A tryptophan on a helix lies at the heart of this binding site, with a cysteine and a histidine a turn away and charged side chains around the edges. The target is a DUF6197 family protein from Streptomyces violascens, and the binder is a nanobody of 113 residues.

Target sequence: MPRVRYSPESALITRDPIAILQWAACHIEEVGLHQGREVFAGAGRTVTLACSPRGAIDVAAGDGRRSGDRYYDTDAIRRGRARALRIFAEHLAGHPLEGGDPRDAEDLHCGVIDQWSNAPGRTAAEAAQALRTAADPTEPIF

Starting nanobody: QVQLQESGGGLVQAGGSLRLSCAASGNTFSLFLMGWYRQAPGKEREFVAAISRKGYPIYADSVKGRFTISRDNAKNTVYLQMNSLKPEDTAVYYCASGYGEYWGQGTQVTVSS

Predicted starting complex, target first:
Amino acid sequence: MPRVRYSPESALITRDPIAILQWAACHIEEVGLHQGREVFAGAGRTVTLACSPRGAIDVAAGDGRRSGDRYYDTDAIRRGRARALRIFAEHLAGHPLEGGDPRDAEDLHCGVIDQWSNAPGRTAAEAAQALRTAADPTEPIF
Amino acid sequence: QVQLQESGGGLVQAGGSLRLSCAASGNTFSLFLMGWYRQAPGKEREFVAAISRKGYPIYADSVKGRFTISRDNAKNTVYLQMNSLKPEDTAVYYCASGYGEYWGQGTQVTVSS
């Protein structure tokens, strides 16, 4: 993956958390599901590596993971990513995930997602379907 | 390198329709996800719709039910059918590919009340 840099094009791709989830599903179908402790399978361009659903959300939200580049609108990226992570985690859990401290909420959401995606036998197709189901307008959003 | 060329923009009254086209040329093997973005004056560019190589569409909430994205892989062309247009849809519409690596020059859509 090229480094995600701030630009009108990059910063504006994925602010809608529902679109982020749908984009993440398309991404994981293209690159494959990666399981394990690491979000991305190995070294190289992030957008070409098999990844966990959390990694697919990062890519879809415009988070270049290896970019510390000030060209990105980091607040917009963080908000869209955080909302998509919450929606997906709560979908997988089947109920709201109320963290007391907002600073810990993302860790909770990522933990729920990672535990689900690392289950033995989980497939890219299942992950893509789960992301699309979480994005379904008829699903509860907590 | 990939070049993207939009067409089909113009002036239309509210409630009307337009169809935008985006033709891709060059080395198009990397175009697994293609999309449309728009930028109104004084606003940030925002996502409108995207479509995967397999034809799965993705829409922003603001356009669902009114816009339809489609793709002809044989022609390397993506289409955006825009129905029930509103003044709020007035913007320059940009075609883009991948994760923002390639962008067209944009086509103006103006919706009058």
């Amino acid at each position: 993956m090229p480094r995600v840099r701030y630009s009108p094009e990059s910063a504006l791709i994925t602010r809608d958390p529902i679109a982020i989830l749908q984009w993440a599903a398309c991404h994981i179908e293209e690159v494959g599901l990666h399981q394990g402790r690491e979000v991305f399978a190995g070294a190289g361009r992030t957008v070409t590596l098999a990844c966990s659903p959390r990694g697919a959300i990062d890519v879809a939200a415009g988070d270049g993971r290896r970019s510390g580049d000030r060209y990105y609108d980091t607040d917009a990226i963080r908000r869209g990513r955080a909302r998509a992570l919450r929606i997906f985690a709560e979908h997988l859990a089947g109920h709201p995930l109320e963290g007391g401290d907002p600073r810990d909420a993302e860790d909770l959401h990522c933990g729920v997602i990672d535990q689900w995606s690392n289950a033995p036998g989980r497939t890219a197709a299942e992950a893509a379907q789960a992301l699309r189901t979480a994005a379904d307008p008829t699903e509860p959003i907590f | 390198q990939v070049q993207l060329q939009e067409s089909g923009g113009g002036l239309v009254q509210a409630g009307g329709s337009l169809r935008l086209s985006c033709a891709a040329s060059g080395n198009t093997f990397s175009l697994f996800l293609m999309g449309w973005y728009r930028q109104a004056p004084g606003k940030e560019r925002e996502f409108v719709a995207a479509i995967s190589r397999k034809g799965y569409p993705i829409y922003a909430d603001s356009v669902k039910g009114r816009f339809t994205i489609s793709r002809d892989n044989a022609k390397n062309t993506v289409y955006l059918q825009m129905n029930s247009l509103k003044p709020e849809d007035t913007a320059v519409y940009y075609c883009a590919s991948g994760y923002g690596e390639y962008w067209g020059q944009g086509t103006q859509v103006t919706v009058s009340s």

Every structure and binding effect described here is computed, and none has been measured in a lab. Residues are numbered sequentially along each chain, with no antibody numbering scheme.

In the starting model, that tryptophan, W23, touches all three of the nanobody's binding loops, through L33 in CDR1, I58 in CDR2 and Y99 in CDR3, as well as framework residue F47. Farther out, binder residues E44, R53 and E101 form salt bridges with target residues R15, E30 and R45, respectively. Each step mutates the parent sequence, meaning the best design so far, and is judged against it.

## Step 1: Y99T

Does Y99T reduce predicted binding to the target?

Result: Yes, it reduces it. In the parent, this CDR3 tyrosine hydrogen-bonds to the target's W23 and H27 and packs against both, along with V47 and V59. With threonine, the model finds no reliable way to seat the nanobody. Threonine keeps a hydroxyl group, but it is probably too short to reach the same partners or fill the space left by the ring. Y99 stays.

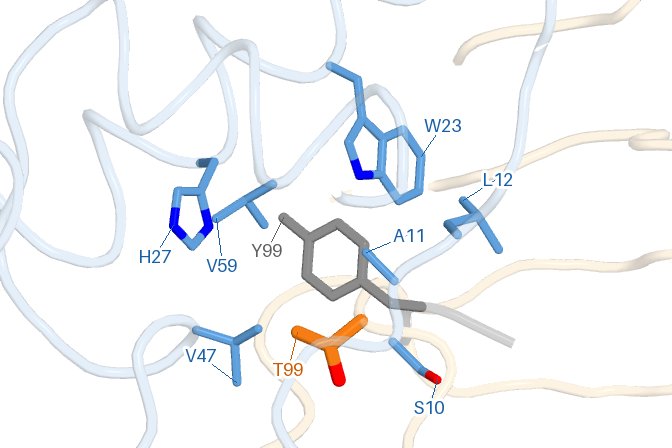
Y99T, with the old side chain in gray, the new one in orange, and target residues including W23, H27, V47 and V59 in blue. Dashes in these pictures mark polar contacts in a single prediction; the discussion ignores those that don't recur across predictions.

## Step 2: L33M

If we introduce L33M, should we expect the binder to improve?

Result: Yes, an improvement is expected. Leucine at this CDR1 position rests against the target's W23. Methionine keeps that contact and also reaches C26, and the nanobody shifts on the target. A longer, unbranched side chain may follow the helix surface more easily, and its sulfur is a good neighbor for both an aromatic ring and a cysteine. M33 becomes part of the parent sequence.

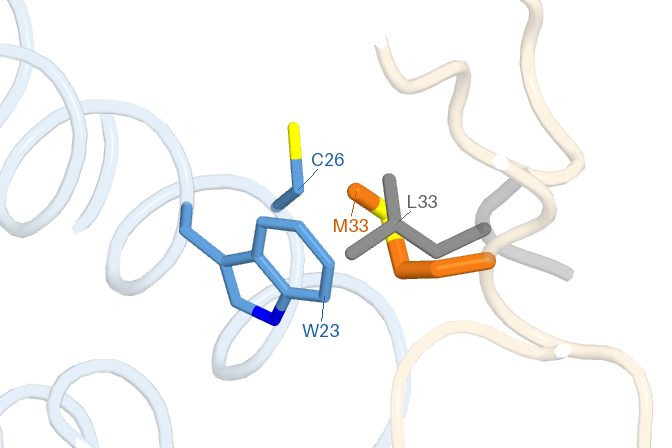
L33M beside target residues W23 and C26.

## Step 3: G98W

Is G98W an upgrade?

Result: No, it is predicted to be a large downgrade. G98 in CDR3 only grazes the target's W23, and the tryptophan variant has no dependable binding pose. Going from no side chain to the largest one plausibly crowds the site or pushes the neighboring binder residue, Y99, out of place. The parent keeps its glycine.

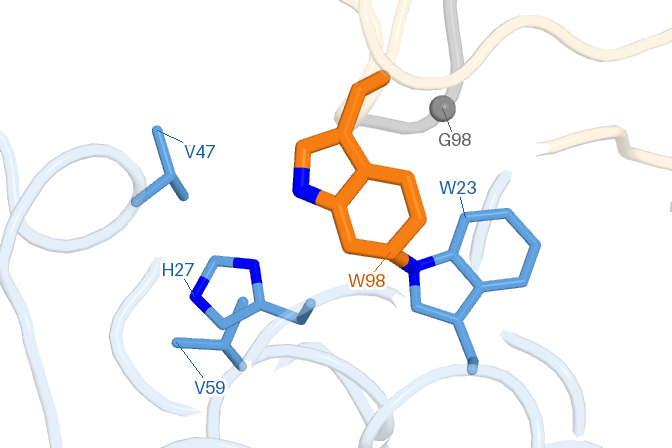
G98W with target residues W23, H27, V47 and V59.

## Step 4: Y56A

Should the Y56A variant be considered a downgrade from the parent sequence?

Result: Yes, a severe downgrade in the model. Y56 in CDR2 lies against the target's C26 and R132, and with alanine the nanobody's placement becomes uncertain. A tyrosine ring offers a broad face to a cysteine sulfur and a long arginine side chain, which a methyl group presumably cannot match. Y56 is retained.

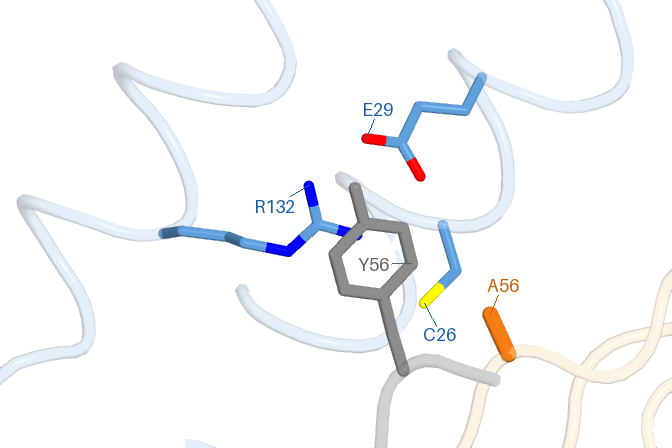
Y56A near target residues C26, E29 and R132.

## Step 5: I58L

If you tried I58L in the binder, what outcome for binding would you anticipate?

Result: A steep predicted decline. I58 in CDR2 nestles against A19, Q22 and W23 on one face of the target helix, whereas the leucine variant yields no convincing complex. The two side chains are the same size and similarly hydrophobic, but isoleucine branches closer to the backbone. That suggests the exact shape matters here, and the mutation is dropped.

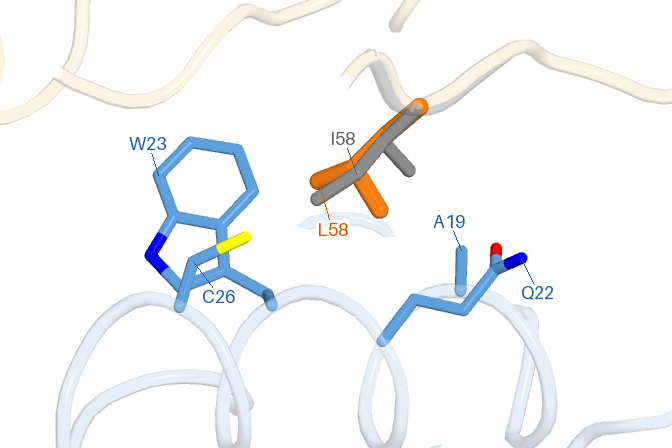
I58L laid onto the parent's pose, with target residues A19, Q22, W23 and C26.

## Step 6: Y99L

Does Y99L weaken modelled binding?

Result: Yes, and by a lot. The parent's tyrosine packs against the target's W23, V47 and V59 and hydrogen-bonds to H27. With leucine, no trustworthy pose emerges. Leucine is hydrophobic but has neither a flat ring nor a hydroxyl, so greasiness alone appears insufficient for this pocket. The parent is unchanged.

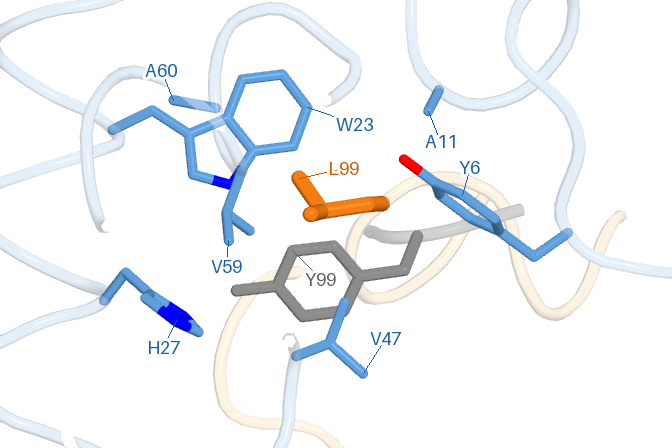
Y99L among target residues including W23, H27, V47 and V59.

## Step 7: E101N

Should we expect a better binder after introducing E101N?

Result: No, expect a sharp decline. E101 in CDR3 forms a salt bridge with the target's R45, and the asparagine variant cannot be placed with confidence. Asparagine is shorter and uncharged, so the likely cost is leaving that arginine without an acidic partner. E101 stays in the parent.

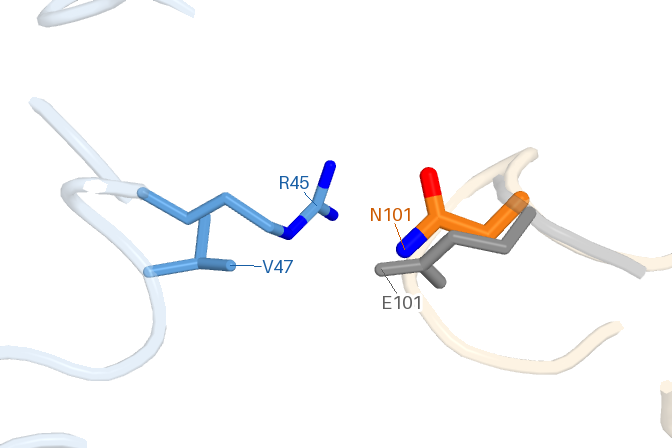
E101N superimposed on the parent's pose, next to target residues R45 and V47.

## Step 8: S97R

Is S97R an upgrade?

Result: No, the prediction is a major downgrade. S97 in CDR3 makes no lasting contact with the target, yet arginine leaves the complex without a well-defined pose. The contacts do not explain this, though a long, charged side chain might disturb the base of the loop. Serine is kept.

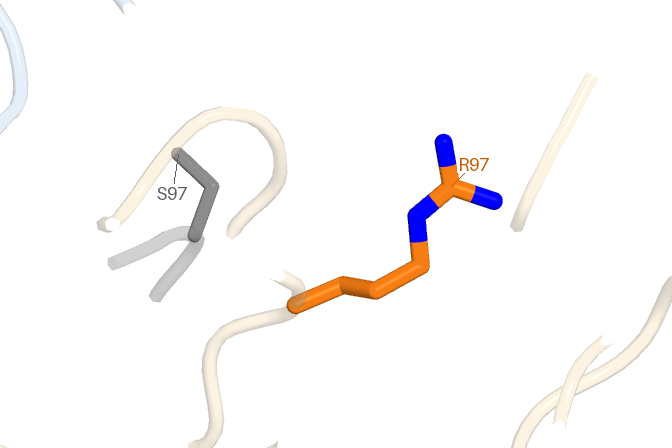
S97R, with no target residue close enough to be drawn.

## Step 9: F32Y

Does the F32Y variant count as a downgrade from the parent sequence?

Result: Yes, it is a predicted downgrade. F32 in CDR1 leans on the target's E30. Tyrosine preserves that contact and adds a hydrogen bond to the target's H27, while the pose shifts. The contacts alone would suggest a gain, so perhaps the shift, or stripping water from the hydroxyl, costs more than the new bond returns. F32 remains.

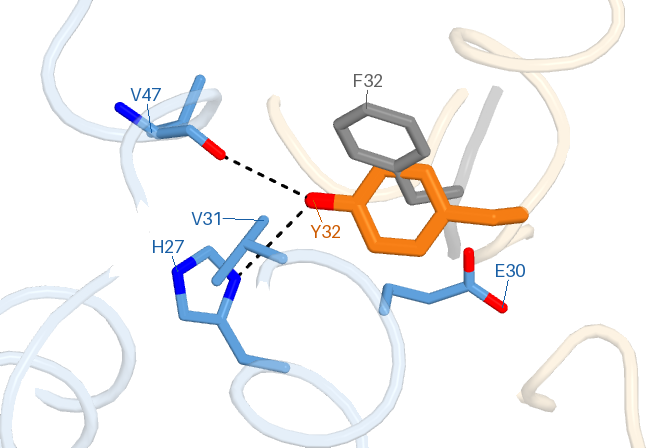
F32Y with target residues H27, E30, V31 and V47.

## Step 10: M33W

What would you expect M33W to do to binding?

Result: A large computed decline. Methionine fits against the target's W23 and C26, but with tryptophan the model cannot settle on an arrangement. Both leucine and methionine are accommodated at this position, so a rigid double ring is probably more than the space allows. The parent holds on to M33.

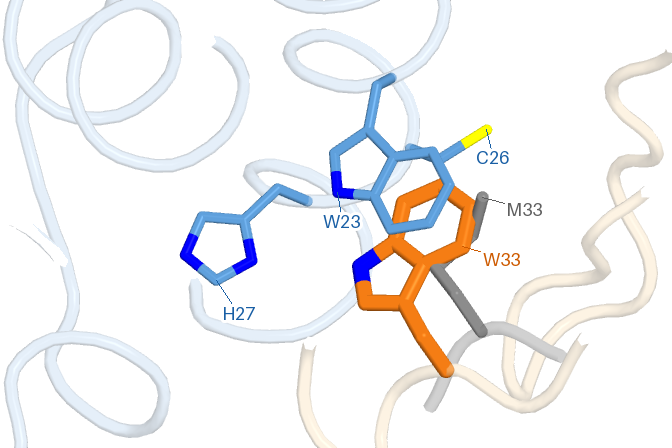
M33W beside target residues W23, C26 and H27.

## Step 11: S97L

Does S97L reduce predicted binding?

Result: Yes, it reduces it greatly. The serine has no steady target contact to lose, and leucine, like arginine, gives no reliable pose. Again the contacts offer no explanation. Since a charged and a hydrophobic replacement both fare badly, their shared bulk is a reasonable suspect. S97 stays.

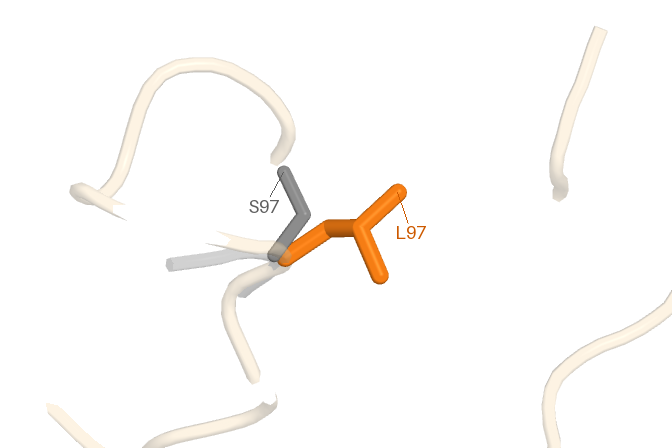
S97L laid onto the parent's pose, with no target residue near enough to show.

## Step 12: G100D

If we introduce G100D, should we expect the binder to improve?

Result: Yes, expect an improvement. G100 in CDR3 has no consistent contact with the target, whereas aspartate forms a salt bridge with the target's R45. The pose shifts, and the binder's E101 gives up its own bridge to that arginine. Elsewhere, binder F29 comes to rest on target V47 and T48, while binder F47 loses its contact with W23.

The arginine has in effect changed partners. The gain may come from a better-placed charge, from the new CDR1 packing, or from both. D100 joins M33 in the parent sequence.

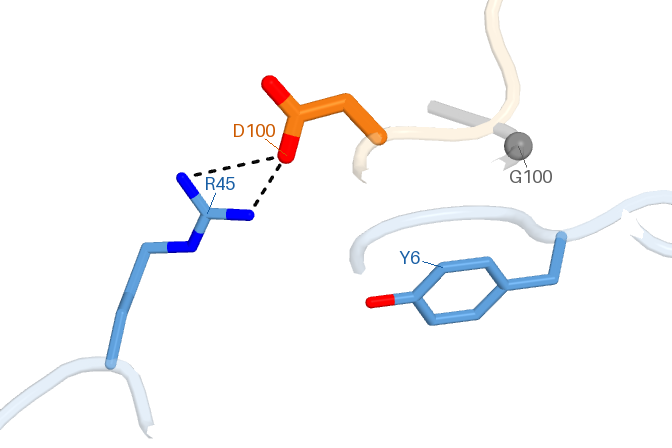
G100D with target residues Y6 and R45, the old binder laid onto the new pose.

## Step 13: Y99F

Is Y99F an upgrade?

Result: No, it is modelled as a large downgrade. In the current parent, Y99 hydrogen-bonds to the target's W23 and H27 and packs against them, V47 and V59. Phenylalanine removes only the hydroxyl, yet no credible pose remains. Taken with threonine and leucine, this suggests that the pocket needs both a ring and a hydrogen-bonding group at its tip. Tyrosine is retained.

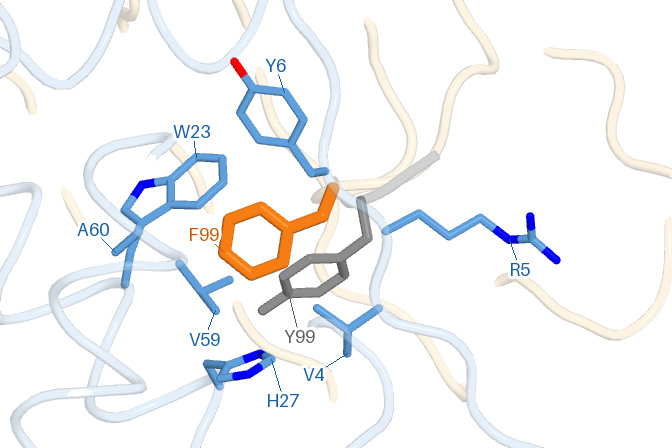
Y99F among target residues including Y6, W23, H27 and V59.

## Step 14: A50L

Should we regard the A50L variant as a downgrade from the parent sequence?

Result: Yes, a heavy predicted downgrade. A50 in CDR2 sits directly against the target's W23, and the leucine variant has no clear docking position. Where a methyl group already touches the tryptophan, extra carbons probably hold the two surfaces apart. The alanine stays.

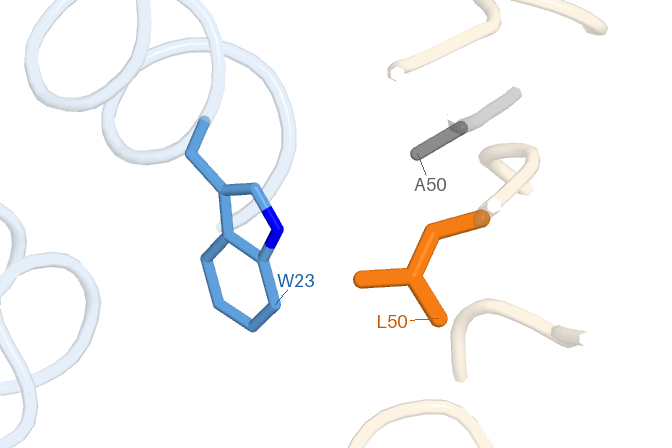
A50L next to target residue W23.

## Step 15: F29Y, G98D and Y99A

If you tried F29Y, G98D and Y99A together, what outcome for binding would you anticipate?

Result: A large predicted decline. In CDR1, F29 packs against the target's V31, V47 and T48, while Y29 holds no steady contact. In CDR3, G98 brushes the target's L12, W23 and R65, and D98 merely brushes V47. A99 loses the tyrosine's hydrogen bonds and packing, and only skims the target's R45. The pose shifts, and binder W103 comes away from target S10.

The earlier steps make the loss of Y99 a natural suspect, but this variant cannot separate the three mutations. None is carried forward.

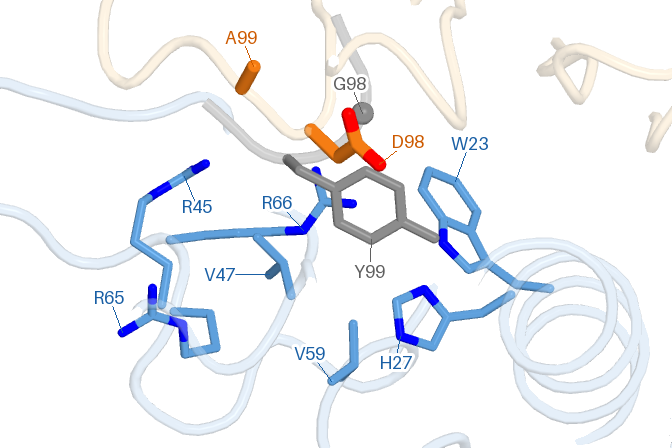
Y99A and G98D with target residues including W23, H27, R45, V47 and V59.

## Step 16: S30G, G98A and E101D

Does the combination of S30G, G98A and E101D reduce predicted binding?

Result: No, it increases it. Binder position 30 in CDR1 has no stable target contact as either serine or glycine. A98 lightly touches the target's L12 and W23, much as glycine does. In the parent, E101 packs against target Y6, hydrogen-bonds to S10 and forms a salt bridge with R65, whereas the shorter D101 just grazes P8. Meanwhile, binder F29 gains a contact with target E30.

These contacts do not readily explain the gain. Glycine may let CDR1 relax and alanine may steady CDR3, but no single mutation can take the credit. All three are kept.

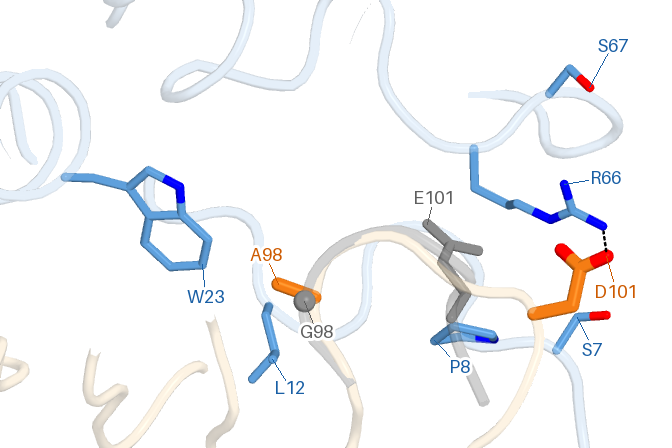
E101D and G98A with target residues including S7, P8, L12 and W23, the old binder laid onto the new pose.

## What this target wants

The best design overall comes from step 16 and carries S30G, L33M, G98A, G100D and E101D. It is predicted to be far better than the starting nanobody, and its interface is modelled with confidence.

Final sequence: QVQLQESGGGLVQAGGSLRLSCAASGNTFGLFMMGWYRQAPGKEREFVAAISRKGYPIYADSVKGRFTISRDNAKNTVYLQMNSLKPEDTAVYYCASAYDDYWGQGTQVTVSS

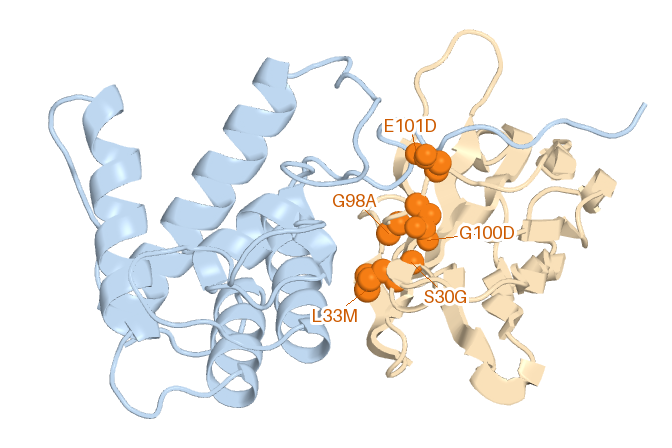
The whole final complex, with the target in pale blue, the binder in pale orange, and side chains that differ from the start as orange spheres.

The predictions favor a close fit around the target's W23. On the binder, that means tyrosine at 99, with its ring for packing and its hydroxyl for hydrogen bonding, flexible methionine at 33, small alanine at 50 and isoleucine at 58. Aromatic binder residues flank this core: Y56 covers target C26 and R132, F32 covers H27 and E30, and F29 covers E30, V31, V47 and T48.

At the rim, the models favor an acidic partner for the target's R45, best supplied here by D100. With that in place, binder position 101 can be aspartate, at least alongside G30 and A98. The salt bridges from binder E44 to target R15 and from binder R53 to target E30 also appear in the final model, though no step tests them.

The predictions argue against bulky side chains at binder positions 50, 97 and 98, tryptophan at 33, and trimming Y56 to alanine. They also advise caution with swaps that look conservative, since moving a branch at 58, removing a hydroxyl at 99 and adding one at 32 each lower predicted binding.